The target was the ribosomal processing cysteine protease Prp from Eubacteriales.

Target sequence: MIKAVIYHNKDGKIKGFKVKGHAGFGTAGNDIVCAAVSAVVYTALGGLDELAGFRNFVERDGYMECHVPDGLNETESYIADIILKTMVIGLRQIEADYSEYIQLRFKEV

Starting binder sequence: QSFTAEELMEVVRERMSSPTEKASAAANVANYFVLRAEGYSDEEILELFRERDPEFAEILEEAARRRQ

Structure prediction before any mutation:
């Protein structure tokens, strides 16, 4: 199961996220979900880099973590929030169709 | 027999540096599983990618080498 945690502040602004999980349980549905989640997450990270100007993420086998840096100007901060909310919309659609393979949680920070 | 998404994404992460390249490769990983589900063999899929996306074909070849 893929587990994603979205961190947001009191105003609902996304501050970061973590994605952890096993892609290799050997079911065709699990592998397709892993690829779909990866495409959505990496597209968002590409958008943060190219449009908001930061690459504050680390990754390793079965694990991804991203943090929005504190020093963004108002425009960059708005762009980052929109990109990350779009990522969450995509992940929620995958979760709705494949709830056995992905779980989203939201945590206030 | 067929590759797992984990095997393929591990090769992707090692060979590619940009998130945008990784996003494109992840889409190709999804396409690999669709083609397998439609009954294409790994050899047929590899030949398709050699023509259409040689970089992803290299990812499939590397994954195959790691199984040896």
């Amino acid at each position: 199961m893929i587990k994603a945690v979205i961190y947001h502040n009191k105003d609902g602004k996304i501050k970061g996220f973590k994605v952890k999980g096993h892609a290799g349980f050997g079911t065709a549905g699990n592998d397709i979900v892993c690829a779909a989640v990866s495409a959505v997450v990496y597209t968002a990270l590409g958008g943060l880099d190219e449009l908001a100007g930061f690459r504050n993420f680390v990754e390793r086998d079965g694990y991804m973590e991203c943090h929005v840096p504190d020093g963004l100007n108002e425009t960059e901060s708005y762009i980052a929030d929109i990109i990350l909310k779009t990522m969450v919309i995509g992940l929620r659609q995958i979760e709705a169709d494949y709830s056995e393979y992905i779980q989203l949680r939201f945590k206030e920070v | 027999q067929s590759f797992t998404a984990e095997e393929l994404m591990e090769v992707v992460r090692e060979r590619m540096s940009s998130p945008t390249e990784k996003a494109s490769a992840a889409a190709n990983v999804a396409n690999y599983f669709v083609l397998r589900a439609e009954g294409y063999s790994d050899e047929e899929i590899l030949e398709l990618f050699r023509e259409r996306d040689p970089e992803f074909a290299e990812i499939l070849e590397e994954a195959a080498r790691r199984r040896q």

All structures and binding outcomes here were predicted from a computer model of the interface, not measured.

The first variant carried S17Q, in the loop between the binder's first two helices, where serine only grazed target R55. Predicted binding was essentially unchanged, and the starting design remained the template, the best design so far on which each variant was built. Glutamine made the same marginal contact despite its longer reach.

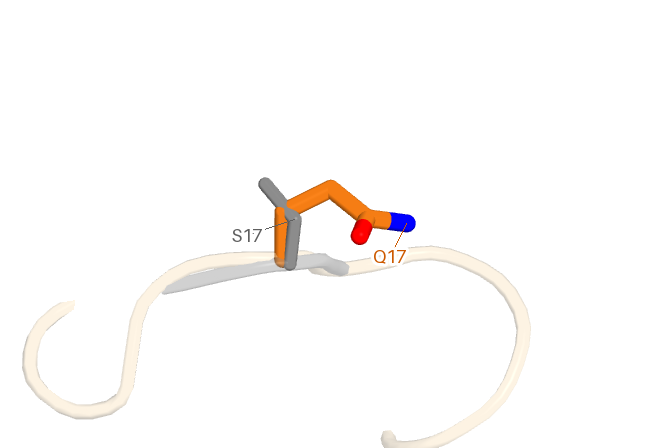
The S17Q swap, with the old side chain in gray and the new one in orange; target residues, blue in close-ups, were too distant to be drawn. These views use one predicted model apiece and draw its polar contacts as dashes; the text counts only contacts that most of the models share.

E6Q removed a negative charge in helix 1 that lay close to the like charge of target D61. This variant ranked about level with the template and was not kept. Q6 hydrogen-bonded to target D61 and rested against target H22, but these apparently better-matched contacts brought no clear advantage.

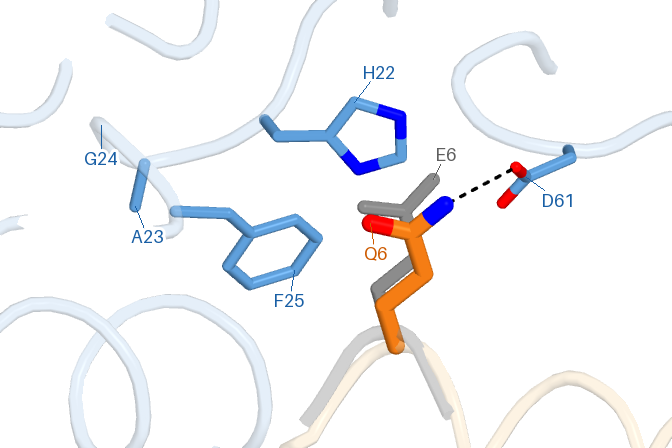
E6Q with target H22, A23, G24, F25 and D61.

In helix 2, A26E/V29T replaced an alanine lying against target S38 and A39 and a valine touching target A35. The predicted loss was large, and the binder could no longer be placed with confidence. A charge and a hydroxyl may have been poorly suited to this close, largely nonpolar stretch of target helix, although their effects were not separated.

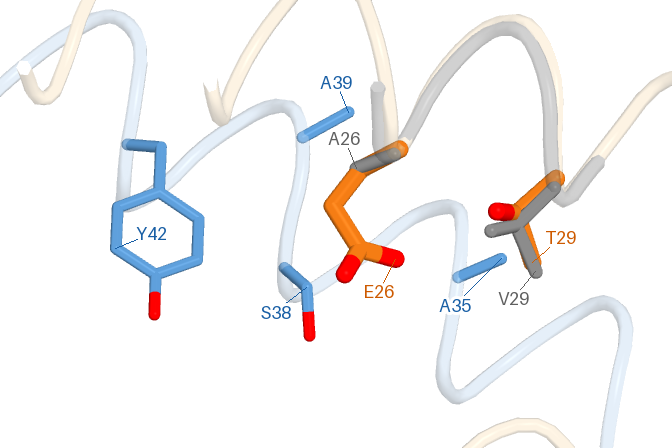
A26E/V29T with target A35, S38, A39 and Y42.

E10R reversed the charge of a helix 1 residue that had no persistent contact with the target. Predicted binding was improved, and this variant became the template. R10 lay against target D61 and formed a salt bridge with it, while binder S17 gained a backbone hydrogen bond to target R55. The long, positive side chain probably helped by reaching an acidic group that glutamate could only repel.

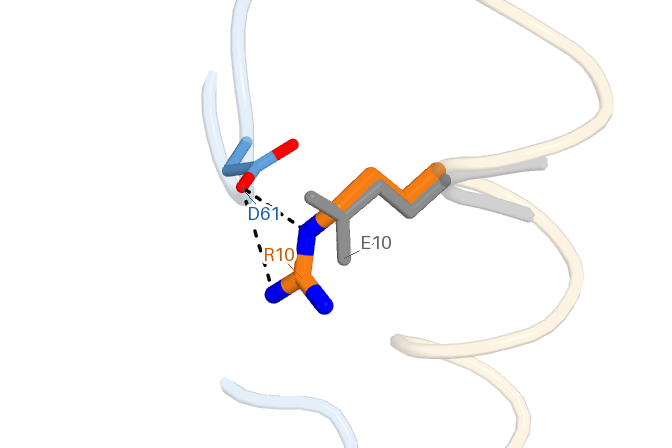
E10R with target D61.

Q1N shortened the binder's N-terminal side chain, which had no lasting contact with the target. The swap was computed to be neutral and was not carried forward. N1 likewise stayed clear of the target, as expected for a position outside the interface.

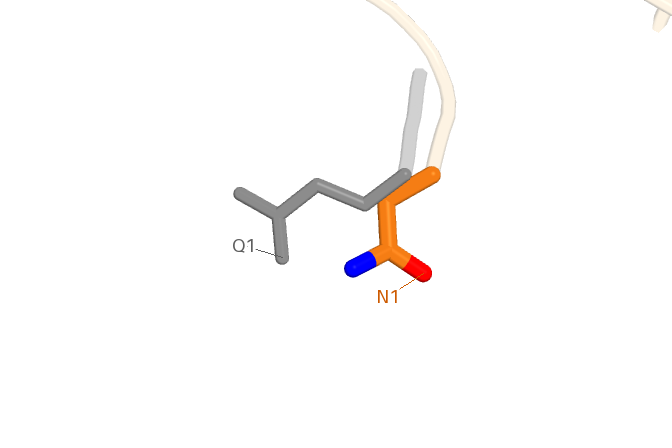
Q1N, with no target residue near enough to be drawn.

A5I enlarged a helix 1 residue that sat against target D31 and C34 and made a backbone hydrogen bond to D31. The variant ranked worse than the template. I5 touched target A23 and A35 as well as D31 and C34, but the hydrogen bond was gone, and binder R10 no longer packed against target D61. The branched side chain may have nudged the helix out of its preferred position.

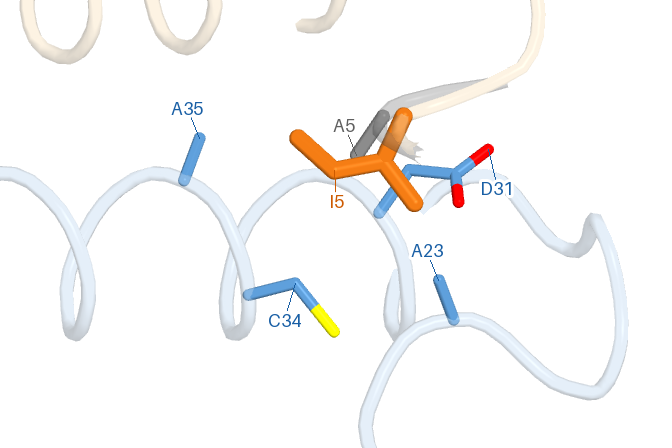
A5I with target A23, D31, C34 and A35.

The helix 2 swap A23L put leucine in place of an alanine nestled against target Y42 and T43. Predicted binding was sharply reduced, and no reliable bound arrangement emerged. The likely explanation was steric: where two helices approach closely, a space that suits a methyl group may not admit leucine.

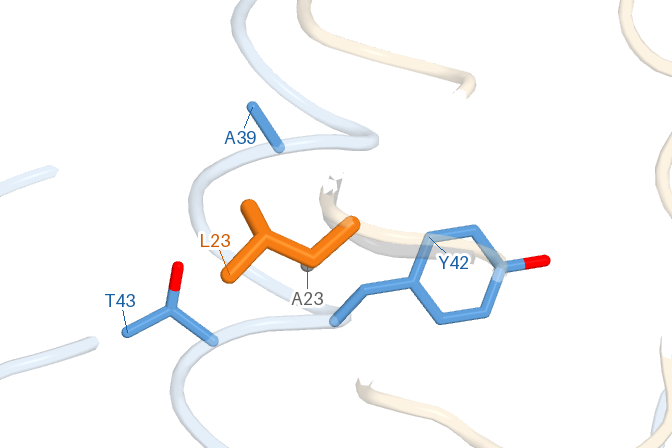
Binder swap A23L with target A39, Y42 and T43.

R13S/P19R altered both helices. Binder R13 had lain against target E59 and D61, with a salt bridge to the latter, while P19 had covered target L45, G46 and F57. The pair was computed to be strongly unfavorable, leaving the binder's placement uncertain. Loss of the salt bridge, a bulky charge on a nonpolar patch, or both could have been responsible.

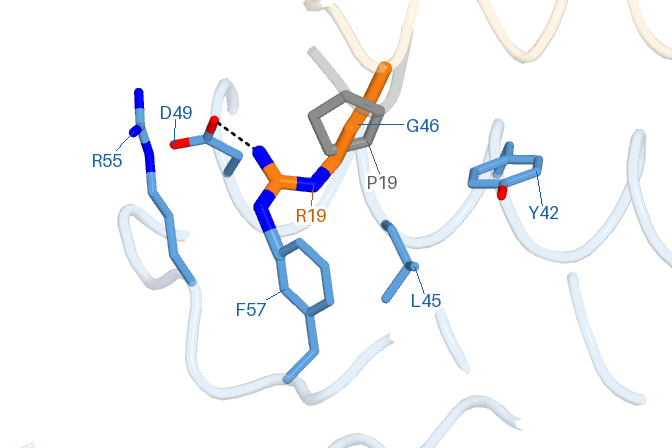
P19R with target Y42, L45, G46, D49, R55 and F57.

K22W exchanged a helix 2 lysine that ran alongside target Y42 and formed a salt bridge with target E59. The variant ranked far worse, with no dependable model of the complex. Lysine offers a flexible hydrocarbon stem to an aromatic ring and a charged tip to an acid. Tryptophan could not supply that charge, and its rigid rings may also have been hard to accommodate.

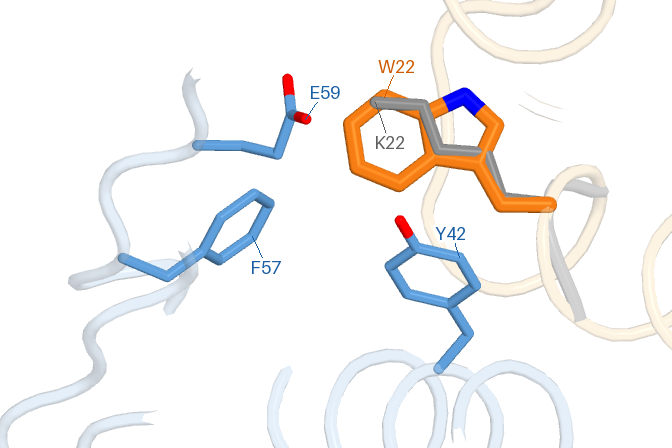
K22W with target Y42, F57 and E59.

Farther along helix 2, F33N replaced an aromatic ring that rested on target D31 and I32. A large predicted loss followed. N33 only brushed those residues, and binder R10 lost its packing against target D61. The small amide probably could not replace the ring's broad nonpolar contact with I32, which may have steadied this end of the interface.

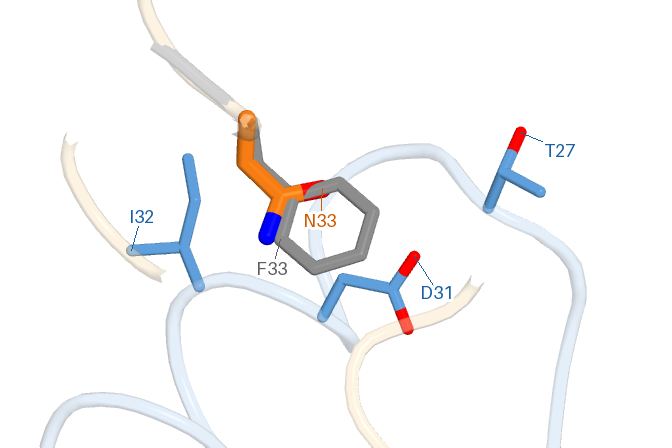
F33N with target T27, D31 and I32.

A26H introduced a ring where the binder's alanine met target S38 and A39. Predicted binding was reduced. H26 kept both contacts and reached target Y42, while binder M9 shifted from Y42 to target C34 and A35, and binder R13 gained contact with target R60. Histidine thus seemed to fit only by rearranging its surroundings, at a cost the added contacts did not repay.

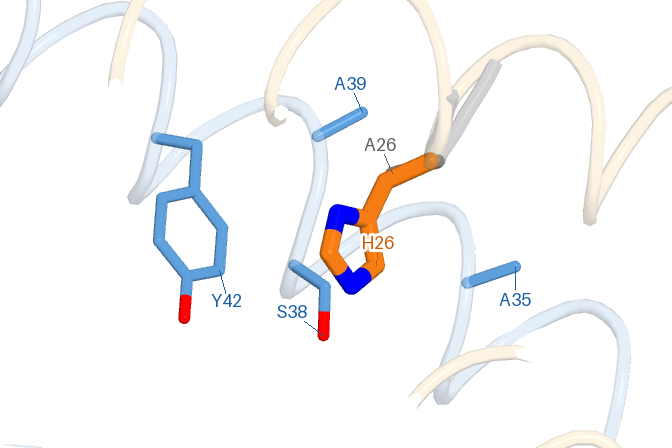
A26H with target A35, S38, A39 and Y42.

At the adjacent binder position, A27G removed a methyl group that scarcely reached target A39. The ranking hardly moved, and the template was retained. G27 stayed in similarly faint contact, suggesting that the methyl group had contributed little to the interface.

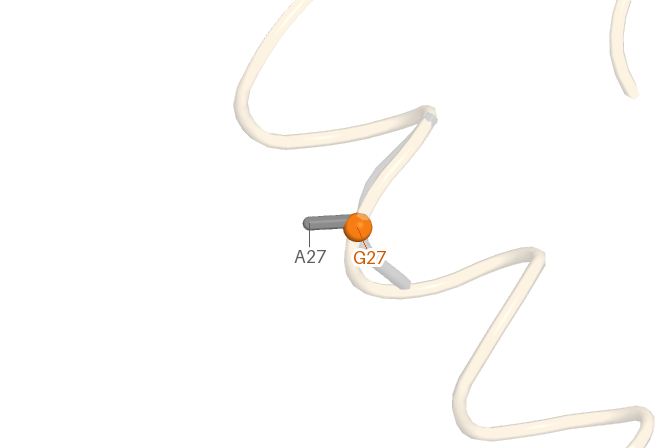
A27G, with no target residue close enough to be shown.

R13Y/F33S replaced both the arginine that touched target E59 and paired with D61 and the phenylalanine lying over target D31 and I32. This combination ranked far worse and gave no trustworthy bound structure. Given the F33N result, removing the ring at position 33 may have been sufficient, but tyrosine also lacked the charge for the D61 salt bridge, and the share of each swap remained unknown.

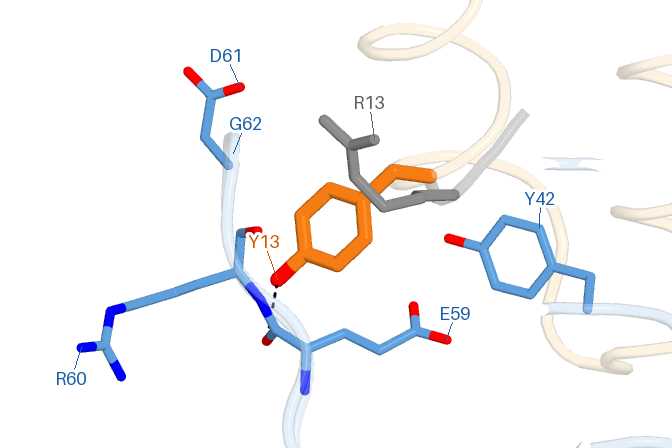
R13Y with target Y42, E59, R60, D61 and G62.

In helix 1, E6Q/M9L neutralized the glutamate near target D61 and exchanged the methionine that touched target Y42. The result was a predicted gain, and both swaps joined E10R in the template. L9 settled against target C34 and S38, Q6 lightly touched target G24 and D61, and binder R13 added contact with target R60. Because E6Q alone had been neutral, a better fit of leucine against the target helix was a plausible cause. That earlier test lacked R10, however, so a contribution from Q6 could not be excluded.

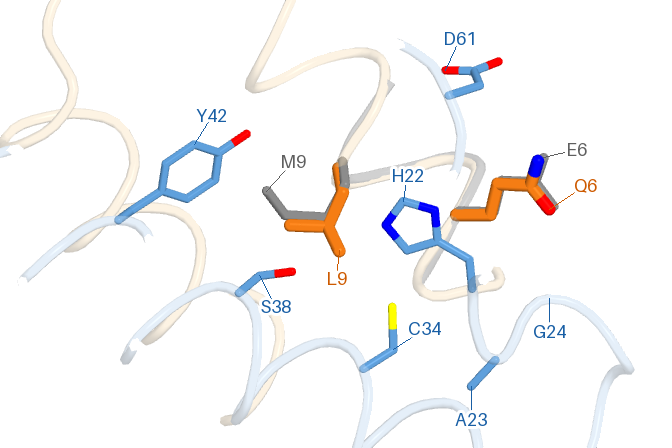
E6Q/M9L with target H22, A23, G24, C34, S38, Y42 and D61.

A5R/A23I enlarged two binder alanines, the first against target D31 and C34 and the second against target Y42 and T43. Predicted binding was greatly reduced, and the binder's position became uncertain. Larger residues had already been unfavorable at each site separately, so crowding at either or both was likely.

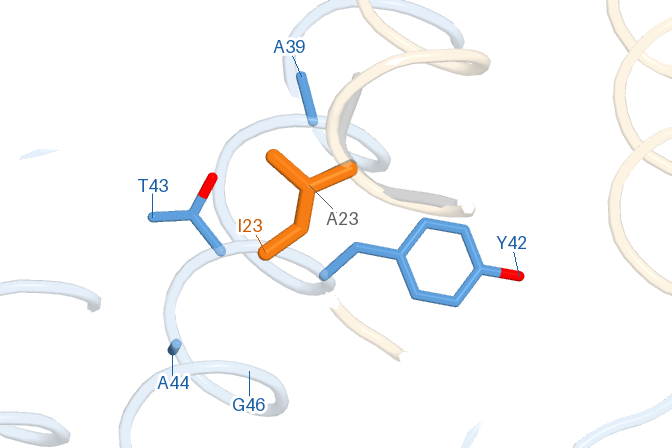
Binder swap A23I, overlaid on the template's pose, with target A39, Y42, T43, A44 and G46.

K22E/V29S reversed the charge of the lysine engaging target Y42 and E59 and put a small polar residue in place of the valine on target A35. Together the swaps were computed to be highly unfavorable, and no convincing complex was obtained. E22 would be expected to repel target E59, and S29 would offer A35 less nonpolar surface, but neither swap was tested alone.

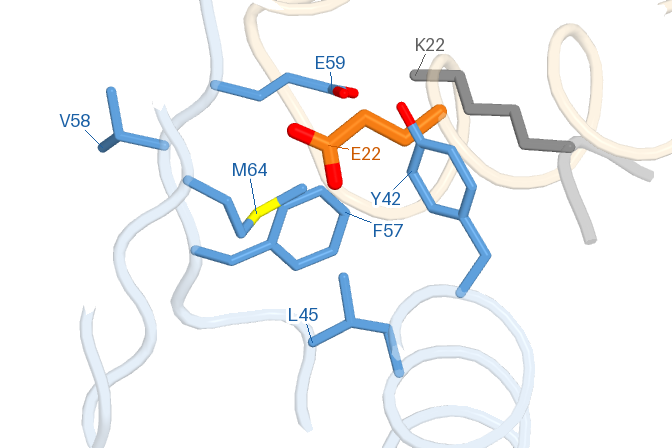
K22E, overlaid on the template's pose, with target Y42, L45, F57, V58, E59 and M64.

A30R placed a long, charged side chain in helix 2, where alanine had only skimmed target A35. The variant ranked better and became the template. R30 made no more than glancing contact with target I32 and A35 and formed no salt bridge to the target, so the contacts did not explain the gain.

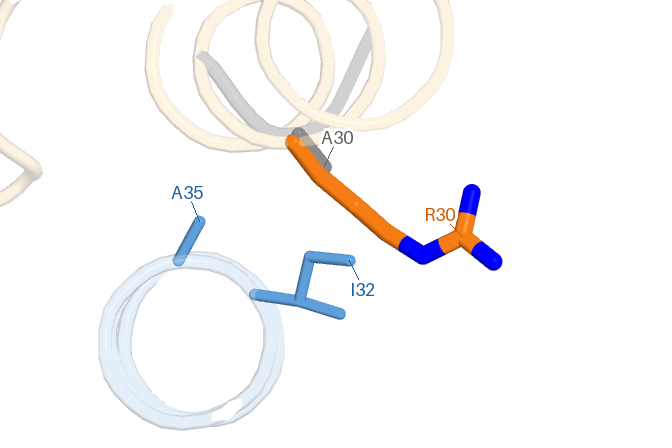
A30R with target I32 and A35.

A5N put an amide at the helix 1 position that touched target D31 and C34 and made a backbone hydrogen bond to D31. The swap brought a predicted loss. N5 preserved these interactions, and binder Q6 came into closer contact with target D61, but binder L9 lost its packing against target S38. As with isoleucine, extra volume here may have disturbed the seating of helix 1.

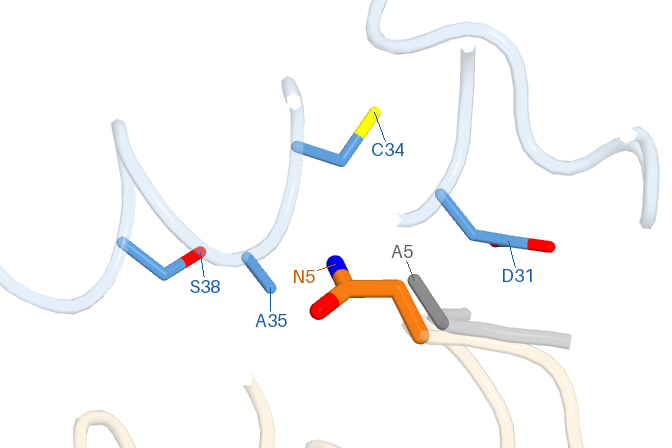
A5N with target D31, C34, A35 and S38.

A23H/A26V changed the helix 2 alanines facing target Y42 and T43 and target S38 and A39, respectively. The variant ranked far worse than the template, and its contacts could not be modelled reliably. Although the two effects were not separable, the result agreed with the earlier signs that this face of the helix had little spare room.

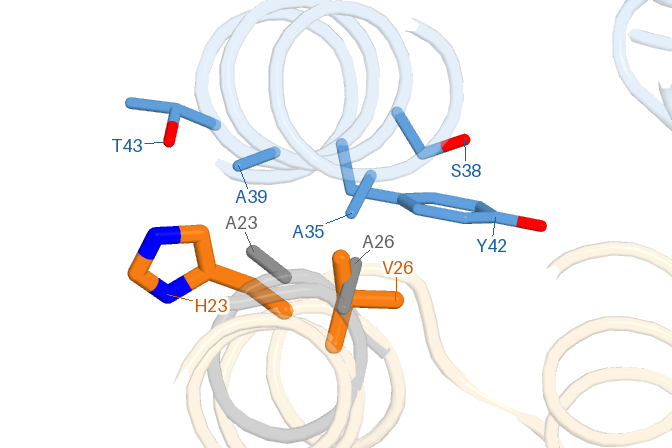
Binder swaps A23H/A26V with target A35, S38, A39, Y42 and T43.

The best design overall carried E6Q/M9L/E10R/A30R. It ranked far better than the starting binder, and its interface was predicted with confidence.

Final binder sequence: QSFTAQELLRVVRERMSSPTEKASAAANVRNYFVLRAEGYSDEEILELFRERDPEFAEILEEAARRRQ

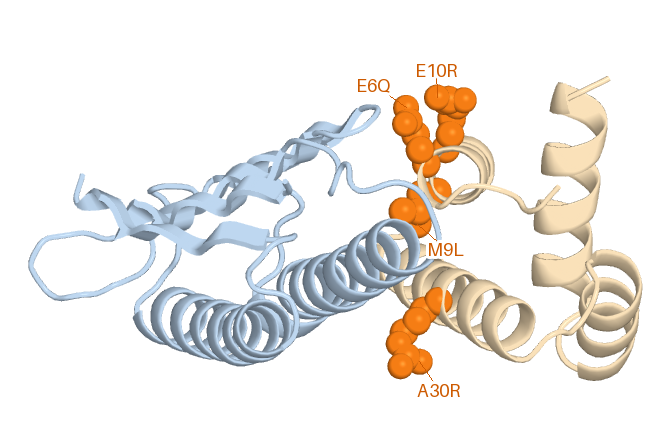
The final complex, with the target in pale blue, the binder in pale orange and the side chains that differ from the start as orange spheres.

Taken together, the predictions favored small side chains where the binder lay closest to the target: alanine at position 5 against target D31 and C34, at 23 against target Y42 and T43, and at 26 against target S38 and A39. Every variant that enlarged one of these ranked worse, even when it added contacts. Larger nonpolar residues surrounded them, with binder L9 on target S38, P19 on target L45, G46 and F57, V29 on target A35, and F33 on target D31 and I32. Of these, only F33 was tested alone, and its replacement by a small polar residue caused a large predicted loss.

Opposite the target's acidic E59 and D61, the predictions favored long, positive side chains, with binder R10 and R13 pairing with D61 and binder K22 pairing with E59 while lying along target Y42. Single swaps supported this at positions 10 and 22, whereas R13 was changed only in combinations. Backbone hydrogen bonds linking binder A5 to target D31 and binder S17 to target R55, and an untested hydrogen bond from binder T20 to target E50, completed the modelled interface. Arginine was also favored at binder position 30, for no evident reason, and the swaps tried at 1, 17 and 27 made little difference. The predictions weighed chiefly against adding bulk at binder positions 5, 23 and 26, giving up the ring at 33, and removing positive charge opposite the acidic patch.